Q: The target is 8-oxo-dGTP diphosphatase from Micromonosporaceae: MHVVVTGALVENGAVLLVHRRPTRRAYPDLWDLPGGHVEAGESELQALAREMREELGVHIVAESSSRLGDWHAGSGEDAVHVGVWQIGDWVGSPTNRAPDEHDDIAWVGISELSGLPLVHDDMAALVRSLREPDRLPRRDEARTAASPSGPEVHRCSPLRS

The starting design is a 63-residue minibinder: PTREELRRMLLEEIRRRGVRPRFRGQEMVAAVAERYRLSDDEIDELLADVYRFIKQLEREAAQ

The two are predicted to dock like this:
Amino acid sequence: MHVVVTGALVENGAVLLVHRRPTRRAYPDLWDLPGGHVEAGESELQALAREMREELGVHIVAESSSRLGDWHAGSGEDAVHVGVWQIGDWVGSPTNRAPDEHDDIAWVGISELSGLPLVHDDMAALVRSLREPDRLPRRDEARTAASPSGPEVHRCSPLRS
Amino acid sequence: PTREELRRMLLEEIRRRGVRPRFRGQEMVAAVAERYRLSDDEIDELLADVYRFIKQLEREAAQ
């Protein structure tokens, strides 16, 4: 069994996704949360921090992360347990640092996730739960709809071609 | 500057500015990291230190 961690960076009502290259053996041409395998001697949070640096070039505050849930993929000896983490704080602007694995990265509005070909059907529901709790709206608590969520275009991925 | 000196400088500046709703300590760490060309490990350690300190200040303010 393999253990994988993935992280959700959420900003301005959008989550950062990576697009798996069509040439990938597993889950080709689908949108995914950034992440990777937990290596020997690592905790899940250590792996999460490492993967965010390697794939996106950002440094997360690991202690600001909280577990959203998990899912399982594959079967038998290829079974994978995927932990899903919300990342509360980070430094840096995401860029595609893993072009051999991903051909795009993008901020995607959480309300738009159900229209994308995602790696796992449960991903949209997990990420949407981050947005739907009405416990702590943005700064002006009663004023949440000032402008559309997030950028609408793929603009944080200079390595698109 | 040594890592300990950088840590002290950052924490003193955070205390001076105070904790505000939109204050993000990571911006201060990013600026220090660029100026002194810190390694990935040094950046991660400072981020953890700053995060813990801010959380401590927030707890104290809530008392």

Where do they meet?

A: The binder's third helix lies against target R53, E63 and S64, in helices, and H59, V61 and V91, in loops. Its second helix reaches target loop residues D89 and V91. All structures and binding effects here are computed estimates that still need experimental confirmation. Each design is built on the best so far, the template, and compared with it.

Q: Binder Y51, in helix 3, rests against target V61, E63 and S64. Is Y51R likely to hurt the interaction?

A: No, predicted binding stays about the same, so the template is unchanged. In a shifted pose, arginine gives up target S64 and forms a salt bridge with E63, while binder R52 loses its own. One bridge may simply replace the other.

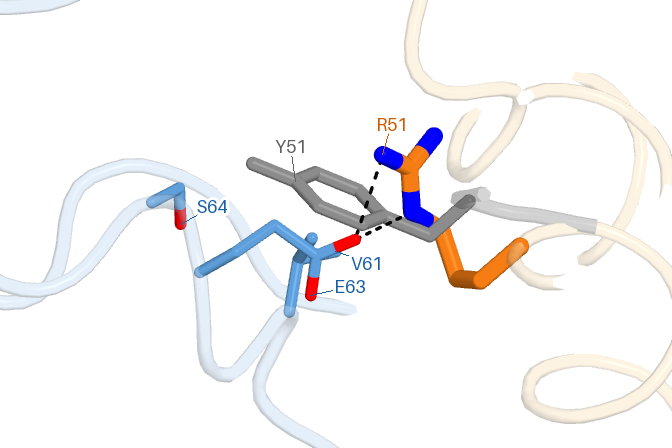
Y51R beside target V61, E63 and S64, with the old side chain gray, the new one orange and target residues blue. Dashes in these pictures mark polar contacts in a single prediction; a bond that most other predictions lack is treated as absent in the text.

Q: Binder D44, also in helix 3, forms a salt bridge with target R53. Should we expect D44F to improve things?

A: No, expect no meaningful change. The binder shifts and phenylalanine lies against target A49 and A62, a nonpolar contact that may offset the lost bridge. The substitution is not kept.

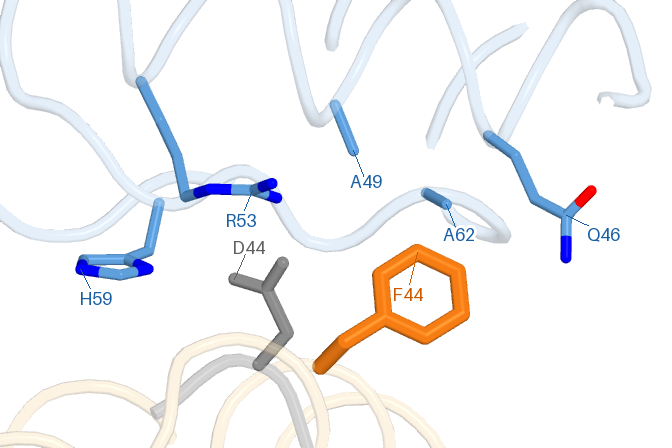
D44F with target Q46, A49, R53, H59 and A62.

Q: Binder D40, a turn earlier, touches target R53 and H59, with a salt bridge to the first and a hydrogen bond to the second. Is D40E a gain, a loss or neutral?

A: A predicted loss, with no reliable placement of the binder. The charge is preserved, so the extra methylene may spoil the geometry of those bonds.

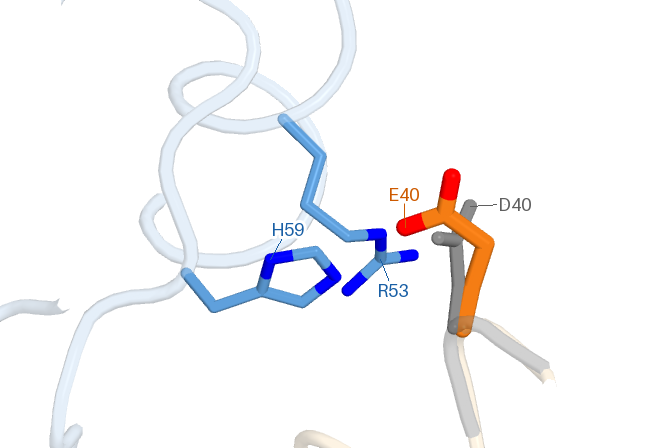
D40E laid onto the template's pose, with target R53 and H59.

Q: Binder A48, in helix 3, only grazes target E63. Can I order A48Y without worrying about losing binding?

A: No, binding is predicted to drop. No dependable bound arrangement emerges, though a plausible cause is too little room for a large ring.

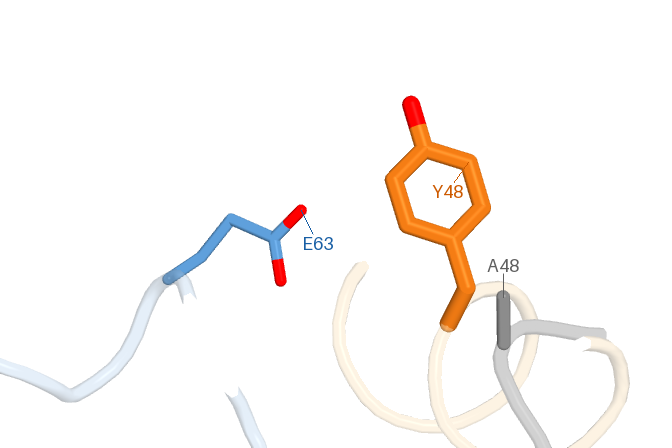
A48Y beside target E63.

Q: Back at binder Y51, against target V61, E63 and S64, does Y51K reduce the hold?

A: Yes, the modelled hold is reduced, and the binder's position becomes uncertain. Arginine is tolerated, so positive charge alone is an unlikely cause. The contacts don't explain the difference.

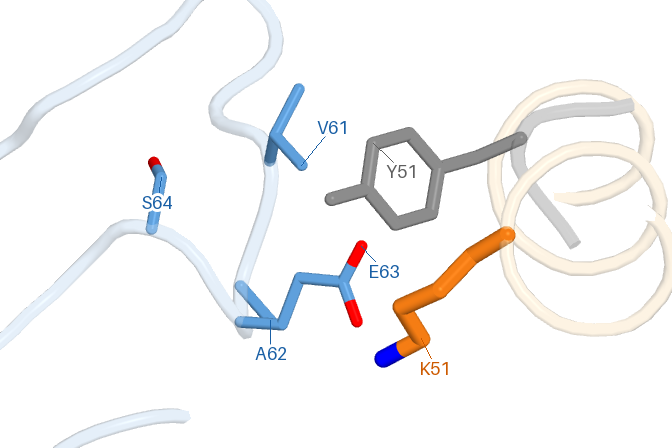
Y51K with target V61, A62, E63 and S64.

Q: Is D44I, which removes that aspartate's bridge to target R53, likely to hurt?

A: Yes, it is predicted to hurt, leaving no trustworthy pose. Isoleucine, branched close to the backbone, may be unable to reach the compensating contacts that phenylalanine finds.

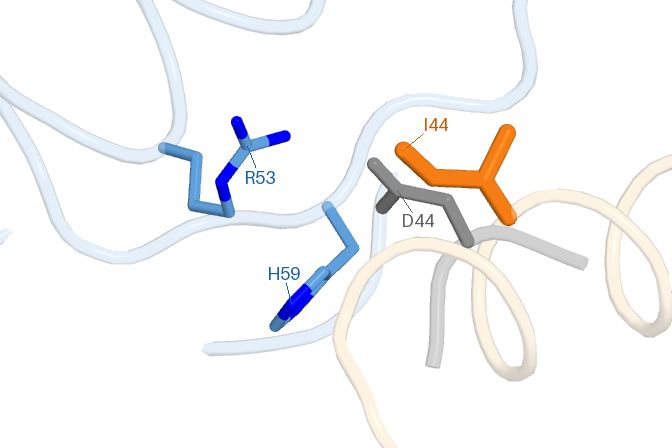
D44I with target R53 and H59.

Q: D44N keeps the shape of the aspartate that pairs with target R53. Should we expect improvement?

A: No, expect a decline. The binder cannot be placed with confidence. A neutral amide presumably gives up the charge attraction while adding little nonpolar surface in return.

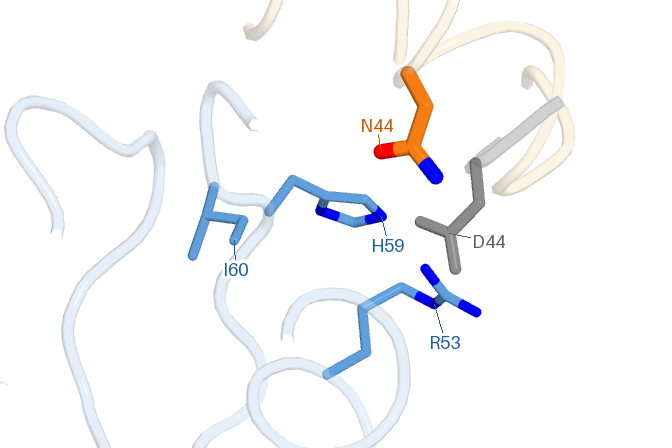
D44N with target R53, H59 and I60.

Q: Binder R52, in helix 3, lies against target E63 and forms a salt bridge with it. How would you label R52A?

A: A computed loss, with no clear docking. Alanine cannot pair with target E63, and unlike Y51R, this design supplies no new positive charge, which may matter on this template.

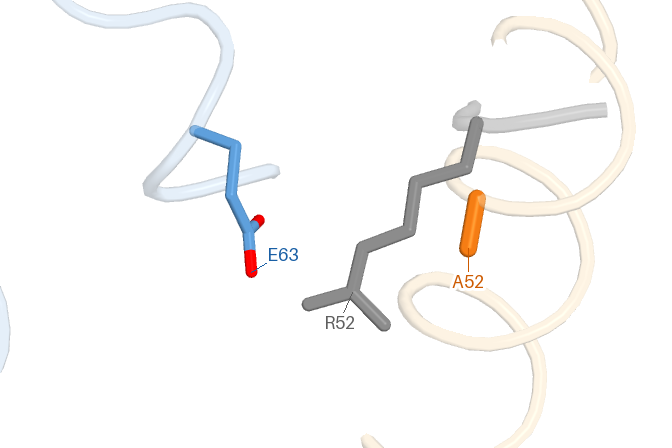
R52A beside target E63.

Q: Y51V shrinks the side chain covering target V61, E63 and S64. Can I order it without losing binding?

A: Yes, binding is expected to hold steady, though the template keeps tyrosine. Valine only brushes target V61 and E63, and binder R52 loses its bridge. The shifted pose may compensate: binder V29 meets target V91, binder D44 meets target H59, and binder D40 pairs with target R97.

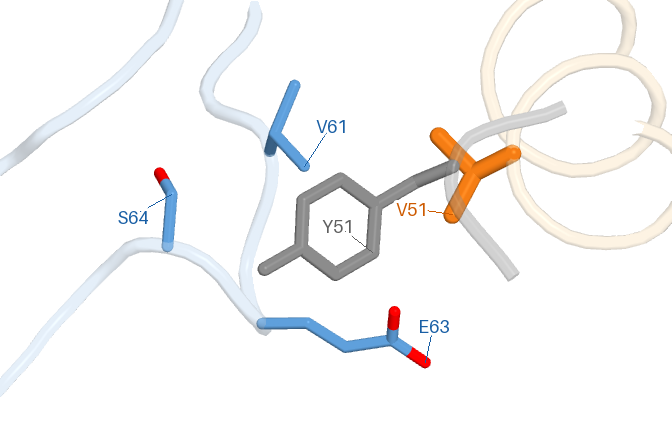
Y51V with target V61, E63 and S64.

Q: Binder I43, in helix 3, leans on target H59. Does I43A loosen the hold?

A: Yes, the predicted hold is weaker, and the pose is unresolved. Alanine is probably too short to cover the histidine ring.

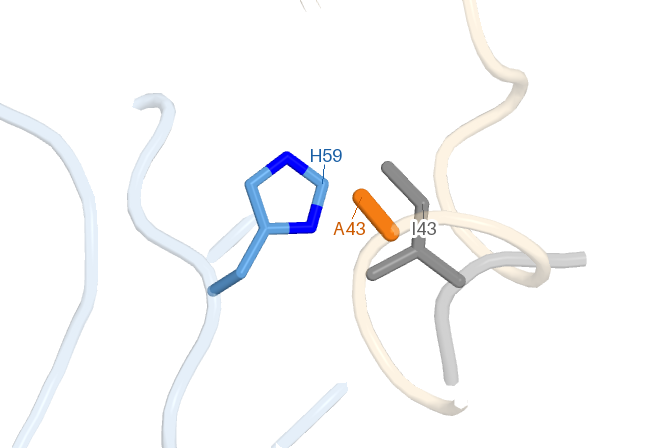
I43A beside target H59.

Q: In helix 2, binder Q26 touches target D89 and V91 and hydrogen-bonds to D89. Is Q26W likely to hurt?

A: No, it is predicted to help. The binder shifts, and tryptophan lies against target V61 and D89, still hydrogen-bonding to the latter. Its indole offers both a donor and a broad nonpolar face, which likely suits this mixed surface. This design becomes the template.

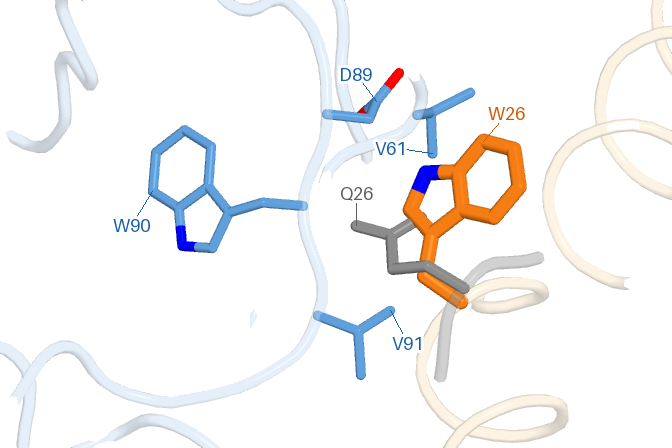
Q26W with target V61, D89, W90 and V91, the old binder laid onto the new pose.

Q: Binder P21, in a loop, skims target R135, while F23, in the binder's second helix, has no lasting contact. Should we expect P21S/F23G to improve on the template?

A: No, expect a decline. In a shifted pose, serine meets target P137 and R139, which glycine just grazes. Binder R22 pairs with target D89 but also approaches the target's positive R135. Repulsion or a floppier backbone could be responsible, and neither substitution can be singled out.

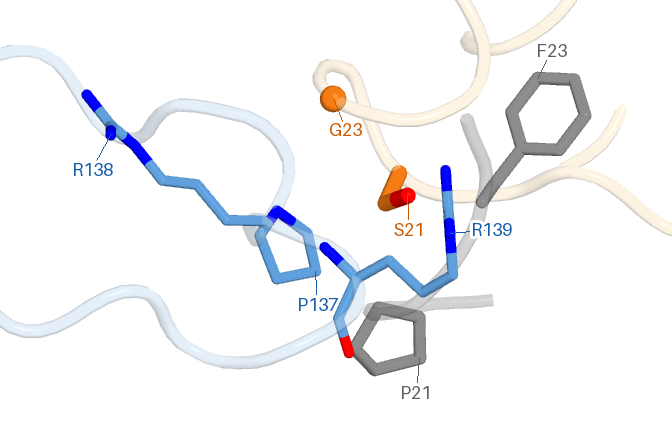
P21S/F23G with target P137, R138 and R139, the old binder laid onto the new pose.

Q: D40G removes the side chain bonded to target R53 and H59. Gain, loss or neutral?

A: A loss, by prediction. Glycine hardly reaches either residue. The pose shifts and binder D41 pairs with target R53, apparently without making up for the missing contacts. Glycine may also loosen the helix.

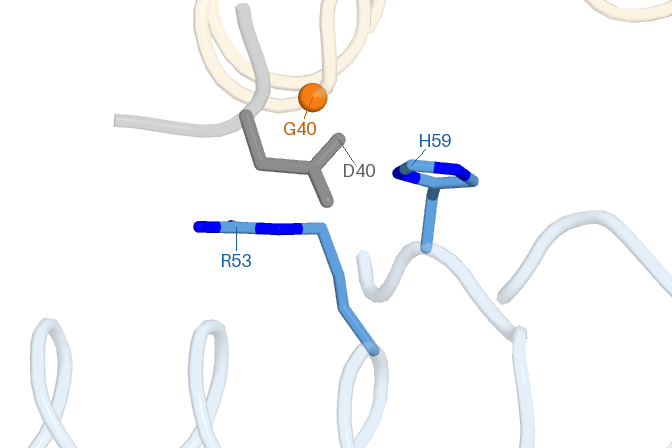
D40G with target R53 and H59.

Q: In this template, binder D40 and D44 each form a salt bridge with target R53 and a hydrogen bond with H59. Can I order D40P/D44P without worry?

A: No, predicted binding drops sharply, and no credible pose remains. Both acids are gone, and two prolines probably distort helix 3. These effects cannot be separated here.

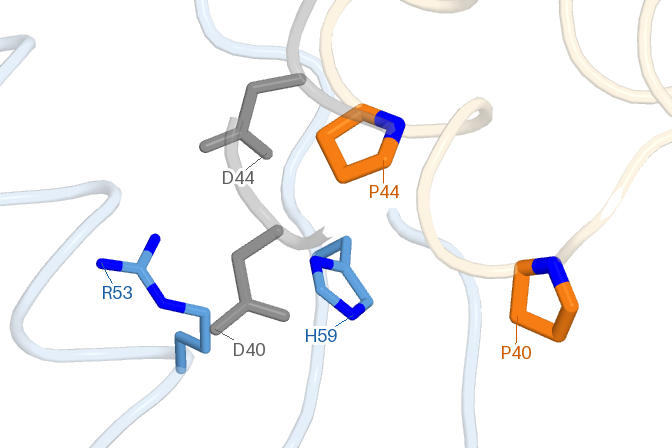
D40P/D44P with target R53 and H59.

Q: Binder F23 has no stable partner on the target, while L47, in helix 3, sits against target H59, V61 and V91. Does F23R/L47A reduce the hold?

A: No, the modelled hold becomes far firmer, making this the new template. Arginine forms a salt bridge with E11, on a target strand, and lies against target W90 while hydrogen-bonding to its backbone. Alanine only skims target V61 and V91. As the pose shifts, binder R22 pairs with target D89, binder W26 reaches target W90, and binder Y51 reaches target D89. Arginine may supply an anchor while the smaller alanine lets the helices resettle, but the credit belongs to the pair.

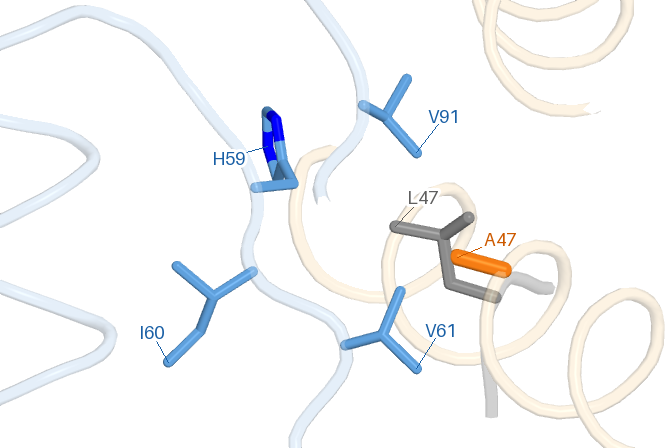
L47A with target H59, I60, V61 and V91.

Q: Binder W26 now touches target V61, D89, W90 and V91, with a hydrogen bond to D89. Is W26R likely to hurt?

A: Yes, it is predicted to hurt badly. The new arginine forms salt bridges with target E11 and D89 and bonds to the backbone of W90. In the shifted pose, however, binder R23 loses target W90 and binder R22 loses its bridge. Three arginines may be competing for one patch, while the ring's cover of target V61 and V91 is gone.

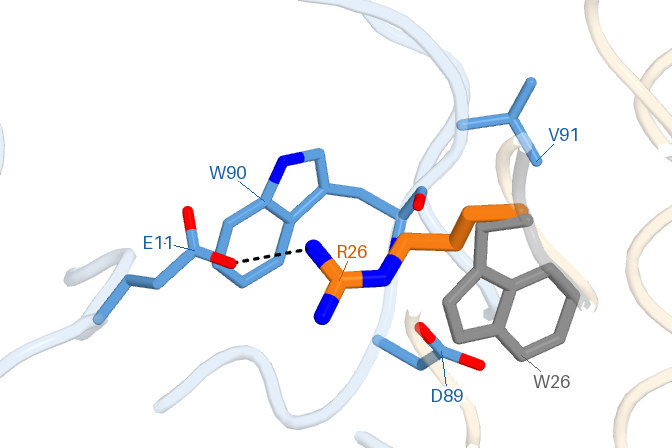
W26R with target E11, D89, W90 and V91, the old binder laid onto the new pose.

Q: Binder R52 still pairs with target E63. If we introduce R52P, should we expect improvement?

A: No, expect no meaningful change. Proline makes no lasting contact, and binder R22, W26 and Y51 lose the contacts they gain with F23R/L47A. Others may compensate: binder K55 pairs with target D89, binder I43 meets target V91, and binder R23 settles against target E11. The contacts don't explain why proline is tolerated in a helix. The template keeps arginine.

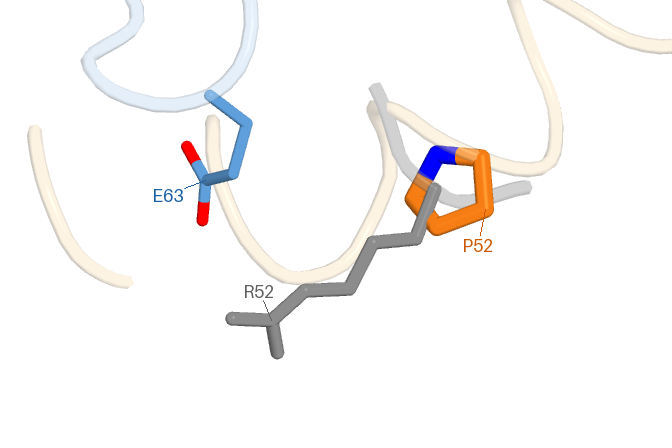
R52P beside target E63.

Q: Which design is best overall?

A: The one carrying F23R/Q26W/L47A, predicted to bind far better than the start, with a confidently modelled interface: PTREELRRMLLEEIRRRGVRPRRRGWEMVAAVAERYRLSDDEIDELAADVYRFIKQLEREAAQ

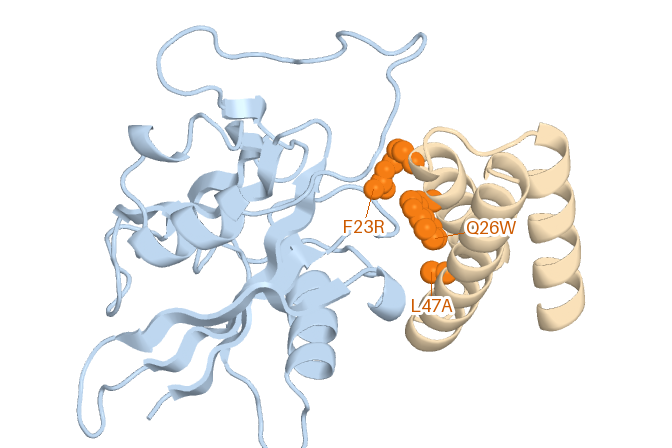
The final complex, with the target pale blue, the binder pale orange and the side chains changed by F23R/Q26W/L47A as orange spheres.

Q: What does this target want from a binder?

A: On helix 2, the predictions favor tryptophan at 26, covering target V61, W90 and V91 while bonding to D89. They favor arginine at 23, reaching target E11 and the W90 backbone, together with a small alanine at 47 on helix 3. Binder R22 and V29 add contacts with target D89 and V91, respectively.

Along helix 3, they favor aspartate at 40 for target R53 and H59, and the nonpolar bulk of isoleucine at 43 against that histidine. Binder position 44 suits aspartate, though phenylalanine is tolerated in the starting design. Binder Y51 and R52 meet the target around E63 and are more negotiable: the start accepts arginine or valine at 51, and the final template accepts proline at 52.

The predictions argue against arginine at 26, glutamate or glycine at 40, prolines at both 40 and 44, and P21S/F23G. On the starting design, they also disfavor I43A, D44I, D44N, A48Y, Y51K and R52A. Extra salt bridges appear to be a poor trade when they cost the tryptophan's packing and displace its neighbors' bonds.